A nanobody against a Massilia antibiotic biosynthesis monooxygenase

The starting design was a nanobody that sat against a largely helical surface of its target, an antibiotic biosynthesis monooxygenase from Massilia. Every verdict on binding here came from a prediction, with structures and outcomes alike computed rather than measured.

Target sequence: MARNTVRNPSDGVFRIDKFVVPAASLTAFVEQMRQIQAMFERLPGWRQKHLLTQYAGTGEFNVVTMVEWKTAAAMAVAQEIVQQQFTQEGIAPAQVLERLGVRSDRGFYIAA

Starting nanobody: EVQLVESGGGLVQPGGSLRLSCAASGRRGSLIFSAWYRQAPGKGRELVAGIYDSDGTYYADSVKGRFTISRDNAKNTLYLQMNSLRPEDTAVYYCAAFFDDDDSDDDDGVGLIKYWGQGTLVTVSS

Predicted complex (target, then binder):
Amino acid sequence: MARNTVRNPSDGVFRIDKFVVPAASLTAFVEQMRQIQAMFERLPGWRQKHLLTQYAGTGEFNVVTMVEWKTAAAMAVAQEIVQQQFTQEGIAPAQVLERLGVRSDRGFYIAA
Amino acid sequence: EVQLVESGGGLVQPGGSLRLSCAASGRRGSLIFSAWYRQAPGKGRELVAGIYDSDGTYYADSVKGRFTISRDNAKNTLYLQMNSLRPEDTAVYYCAAFFDDDDSDDDDGVGLIKYWGQGTLVTVSS
């Protein structure tokens, strides 16, 4: 299946993660997501960011995070920096999700 | 290919200064980010400072205010000025350069080609 890889330098790119978070884990998970977004605040190239919890509706994802980046390159560098900080702190994000019982859906988007 | 060669490491007393240089040669492309990393014995590699192609900079909290990254595009050279050195700054310092890889079919939605130098040792000891 072909992916849309068209990149316009003036268009932002979006990383959107959607999560199914058990009720018992919700407070801890949201705090961890807030800390990750605080790391991004220190880096150039982001335009907006949101950490959302489900208010209503029947959708299965009860937590959604979004960060818009000026370019895919800015996003890639930021992801590299955050991953290296996790490694130095001894944090394995996939293991944390498993331990909390969180399922996730990671996606990358551009404006239509 | 891009080759990166670091220099300027050595032994220095606490409170001292060193300046690291990283000379780049070879293919030039869409350079995105140039950086200094370090690795202390028994620890993982840590990003110390970086400079974007737009001249924006990043510094790790542990070095902010003491280290300054800069570059001279005419000489293809990246610098790290290290002041007020501490024993915990002891490490092998690596130069890195990241390029955009538009041909990647990366599931992460982005592609980077990373080049690394071989490292220069900095020892801060009384």

Residues are numbered sequentially along each chain, not by an antibody scheme. In CDR1, the binder's I32 and F33 rested on target A73 and V77, respectively. In CDR2, Y52 lay against target P44 and V77, and Y58 against target L43 and I81. The framework also took part, setting Y37 on target Q84 and L47 on target I81, and pairing D61 with target R42. From CDR3, F98 touched target E80, V110 and L112 together covered target A72 and A76, and salt bridges joined D108 to target R106 and K114 to target E80. This design was the first incumbent, the running best from which each candidate was made and against which it was judged.

The first candidate combined D107E, D108T and V110S in CDR3 and came out about level in the prediction. Binder position 107 traded glancing contacts with target R106 and F108 for packing on target M1. The new threonine lay against target F108 in place of the salt bridge to R106, while the small, polar serine lost valine's contact with target A72 and A76. Gains and losses may have cancelled, and the changes were not kept.

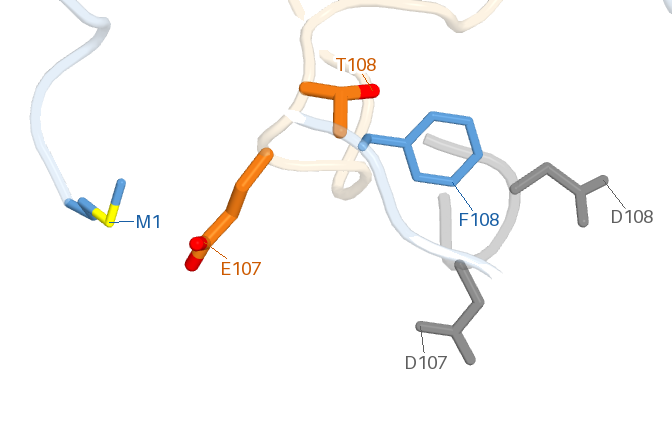
D108T and D107E near target M1 and F108, with old side chains in gray, new ones in orange and target residues in blue. Only one of the repeated predictions is pictured each time, with dashes for its possible hydrogen bonds; a bond that most other predictions lack is treated as absent in the text.

F33E, in CDR1, fell far behind. The phenylalanine had rested on target V77, and with glutamate there the binder could not be placed reliably. A carboxylate is costly to bury against a hydrocarbon side chain, which was a likely cause.

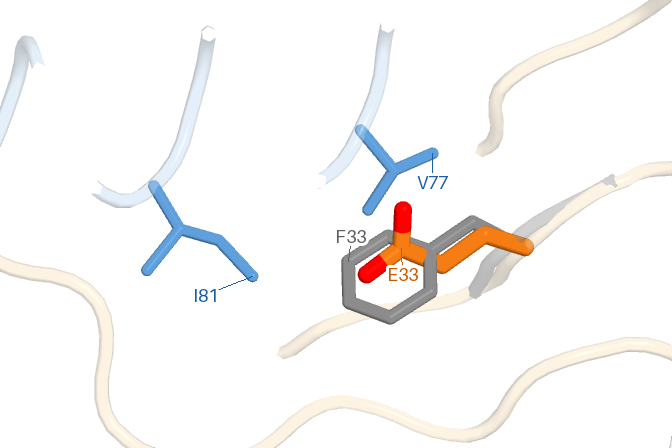
F33E laid onto the earlier pose, beside target V77 and I81.

A candidate carrying Y52H and Y58R in CDR2 and D102K in CDR3 also came out far behind. The tyrosines had covered target L43, P44, V77 and I81, whereas binder D102 had no steady partner. No dependable pose emerged. Putting more polar groups over that nonpolar patch plausibly hurt, though this candidate could not apportion the blame.

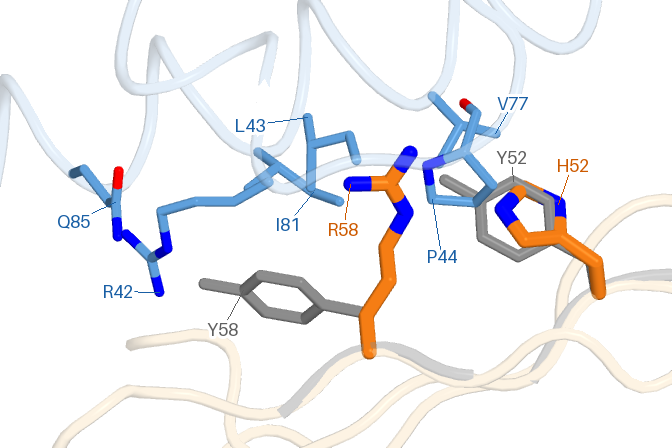
Y58R and Y52H laid onto the earlier pose, with target R42, L43, P44, V77, I81 and Q85.

Y58A alone put the design behind the incumbent. A methyl group could hardly span target L43 and I81 as the ring had, and that lost packing may explain why the binder's placement became uncertain.

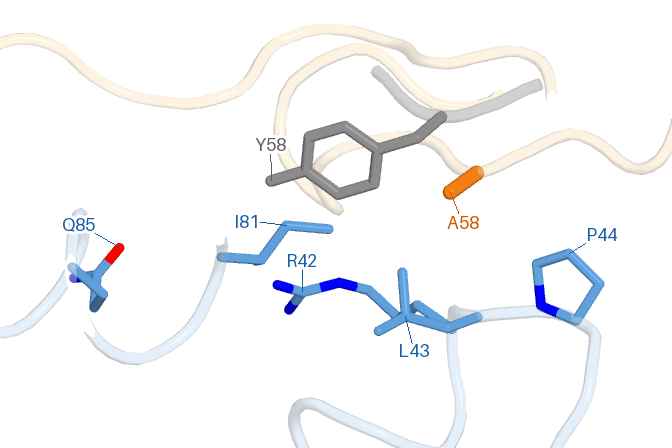
Y58A with target R42, L43, P44, I81 and Q85.

With Y58R alone, the prediction dropped far behind, again without a trustworthy pose. Arginine thus fared worse than alanine, perhaps because it both removed the ring from target L43 and I81 and brought a positive charge near target R42.

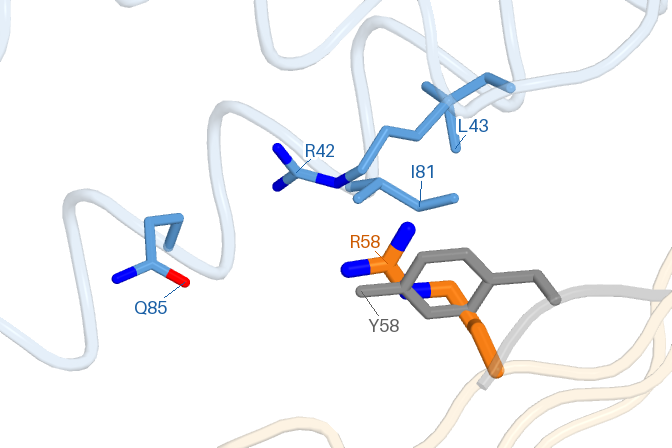
Y58R with target R42, L43, I81 and Q85.

S104V, in CDR3, came out ahead. Neither the serine nor the valine held a steady contact with the target, so the contacts did not explain the gain. The change was carried forward in a new incumbent.

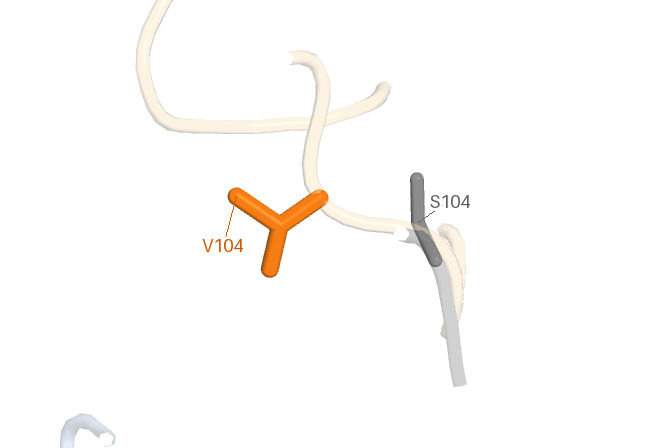
S104V, with no target residue close enough to be drawn.

D108W left the prediction essentially unchanged. In the incumbent's model, this CDR3 aspartate made a backbone hydrogen bond to target Q79, and the tryptophan lay against target F108 instead. Elsewhere, among other rearrangements, binder F33 gained contact with target I81 as binder Y58 lost it. A large aromatic contact brought no net benefit, and the aspartate stayed.

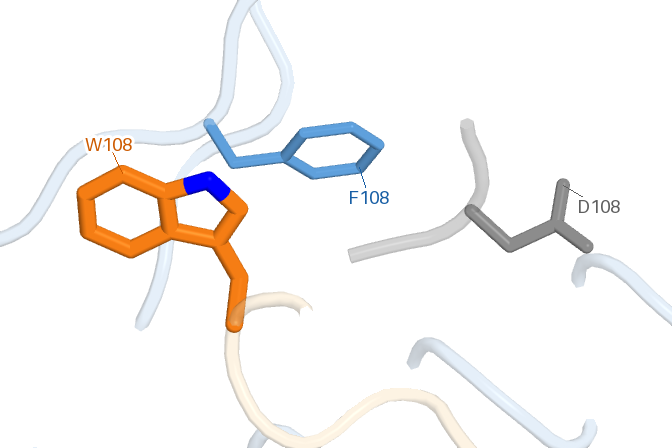
Binder change D108W beside target F108.

The CDR3 change K114R landed far behind. Lysine had formed a salt bridge with target E80, and although arginine kept the charge, the model no longer settled on a pose. The site may have depended on the reach and compact tip of lysine, which the broad, flat end of arginine does not reproduce.

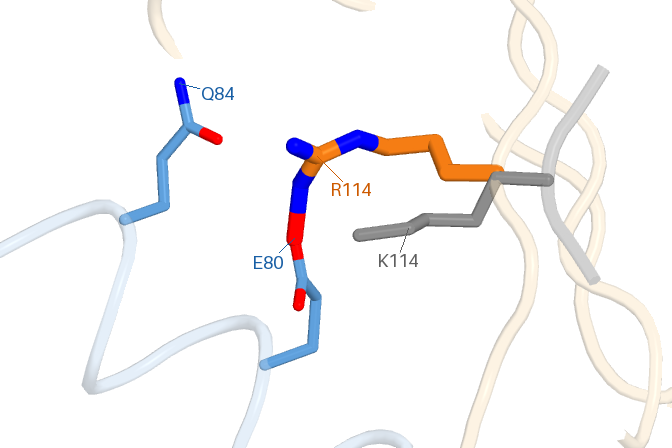
K114R with target E80 and Q84.

L112I, nearby in the same loop, came out behind. Both isomers touched target A76, so the contacts offered no explanation. Isoleucine branches closer to the backbone and may have fitted the loop less comfortably.

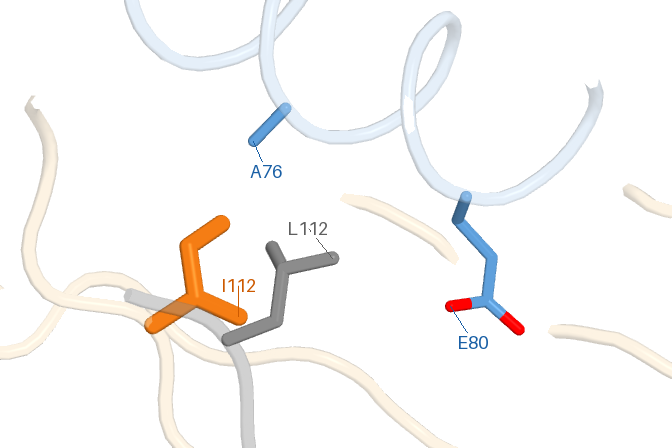
L112I with target A76 and E80.

Together, F33E, Y58W and G109H, one in each CDR, finished far behind. In the incumbent, F33 met target V77, Y58 lay on target L43 and I81 and hydrogen-bonded to Q85, and G109 grazed target M75 and F108. The candidate had no reliable placement. Since F33E had caused a large setback by itself, little could be learned about the tryptophan or the histidine.

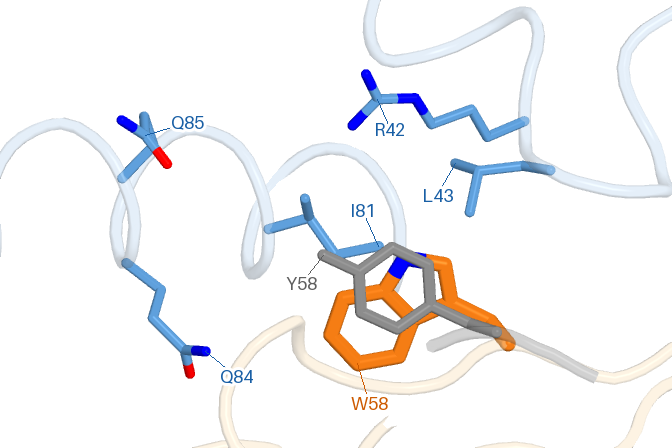
Y58W with target R42, L43, I81, Q84 and Q85.

D107W came out behind the incumbent. The CDR3 aspartate had made a backbone hydrogen bond with target R106, while the tryptophan found no lasting partner. A small acidic residue probably suited the neighborhood of that arginine better than a bulky ring did.

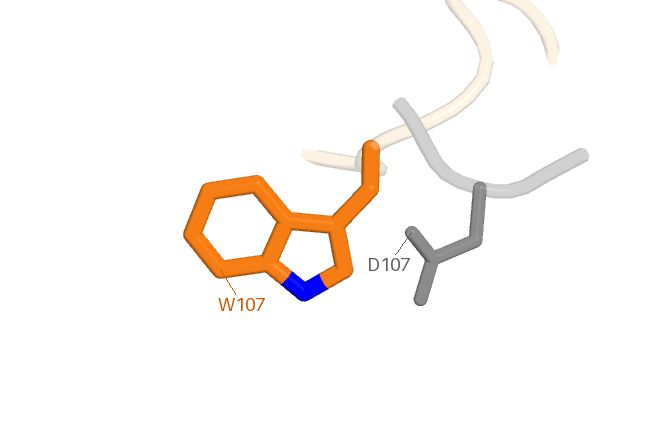
D107W, with no target residue near enough to be shown.

The next candidate joined G56S in CDR2 to D103E and D108T in CDR3, and it came out far ahead. The serine packed against target P44, where glycine had made no steady contact, and binder position 103 remained without a partner. The threonine gave up aspartate's backbone hydrogen bond to target Q79 and settled on target M75 and F108, a nonpolar surface suited to its methyl group. The pose shifted too. Binder D107 gained a salt bridge to target R106, F33 reached target I81 and Y37 hydrogen-bonded to target Q84, while binder E46 and Y58 left target Q88 and I81, respectively.

No single change could take the credit, particularly as D108T had earlier appeared in a candidate that only drew level. All three were carried forward with S104V in the new incumbent.

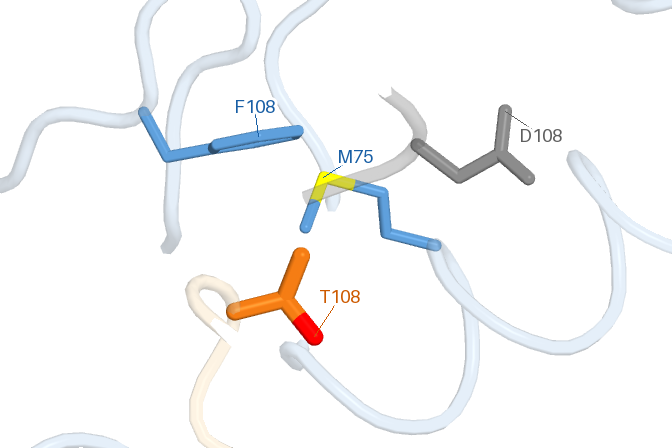
Binder change D108T beside target M75 and F108.

On this background, D107E fell behind. Aspartate had paired with target R106 and touched target F108, but glutamate made only a backbone hydrogen bond to R106. As the pose moved, binder D106 gained a salt bridge to target R3, while the losses included the contacts of binder F33 with target I81 and binder T108 with target F108. One extra methylene apparently disturbed the fit despite the conserved charge.

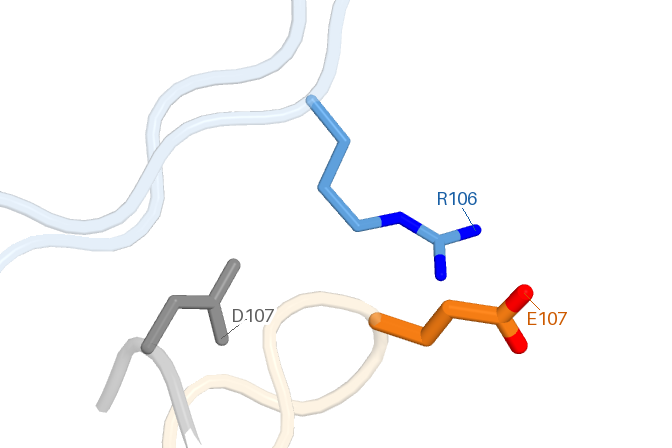
D107E beside target R106.

Y59D in CDR2, combined with F98R and D101E in CDR3, put the design far behind. Binder position 59 lost a slight touch on target R42, and position 101 lost a backbone hydrogen bond to target R3. The arginine formed a salt bridge with target E80, replacing the phenylalanine's packing on V77 and E80. In the shifted pose, binder I32 and F33 also came off target V77 and I81, respectively. The new ion pair seemingly did not repay these losses, though the three effects could not be separated.

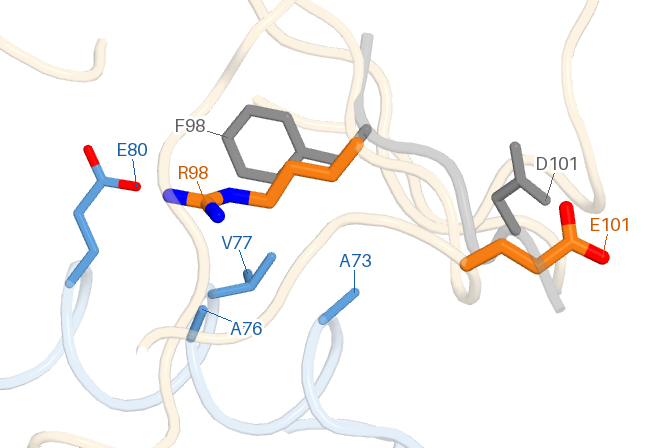
F98R and D101E with target A73, A76, V77 and E80.

F33L came out far behind in the prediction. Phenylalanine had spanned target V77 and I81, one helical turn apart, whereas leucine reached only V77. Taken with F33E, this suggested that the CDR1 position needed the breadth of the ring as well as its nonpolar character.

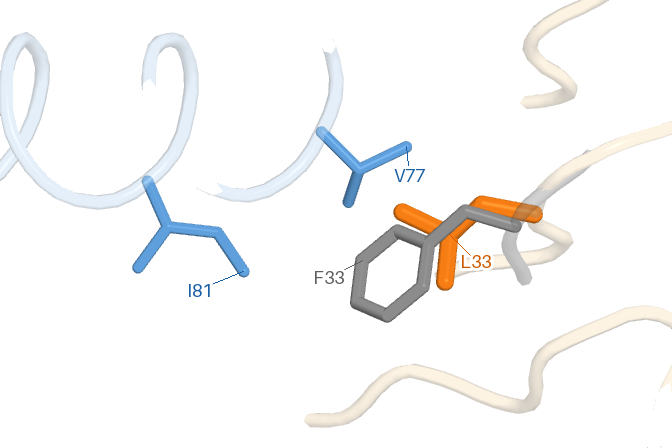
F33L with target V77 and I81.

With D102E in CDR3, the candidate trailed the incumbent. The aspartate now lay against target R3, and the longer glutamate did not hold that contact. Further along the loop, binder D107 lost its salt bridge to target R106 and binder T108 left target F108. New backbone hydrogen bonds and a contact between binder L112 and target A76 apparently did not compensate.

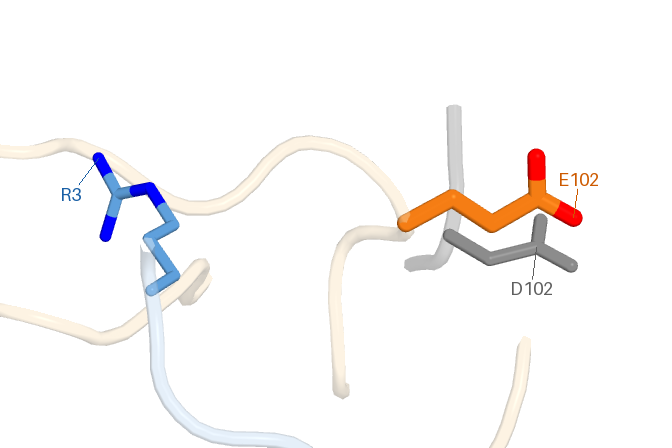
D102E beside target R3.

The best design overall therefore carried G56S, D103E, S104V and D108T. It came out far ahead of the start in the prediction, although its modelled interface was only moderately confident.

Final nanobody: EVQLVESGGGLVQPGGSLRLSCAASGRRGSLIFSAWYRQAPGKGRELVAGIYDSDSTYYADSVKGRFTISRDNAKNTLYLQMNSLRPEDTAVYYCAAFFDDDEVDDDTGVGLIKYWGQGTLVTVSS

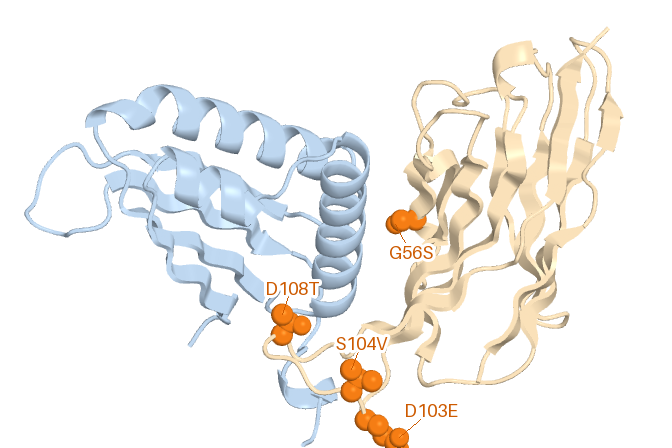
The whole final complex, with the target in pale blue, the binder in pale orange and side chains that differ from the start as orange spheres.

Against this target, the predictions favored aromatic cover for the nonpolar patch of L43, P44, V77 and I81. The clearest evidence was for phenylalanine at binder position 33 and tyrosine at 58, since Y52 and F98 shared the patch but were changed only in combinations. Along the same target helix, the predictions preferred binder lysine 114 opposite E80, with leucine at 112 close by.

They also favored short acidic side chains in CDR3 facing the target's arginines, with D107 at R106 and D102 at R3. Binder D100 paired with target R3 and R7, and D61 with target R42, though neither was tested. Valine at binder position 104 helped for reasons that stayed unclear, and the small packing residues S56 and T108 were supported only as part of a group. The changes to avoid were charge or a smaller side chain at 33 and 58, bulk at 107, and even the mild-looking swaps of lysine to arginine at 114, leucine to isoleucine at 112 and aspartate to glutamate at 102 and 107, where shape appeared to matter alongside chemical class.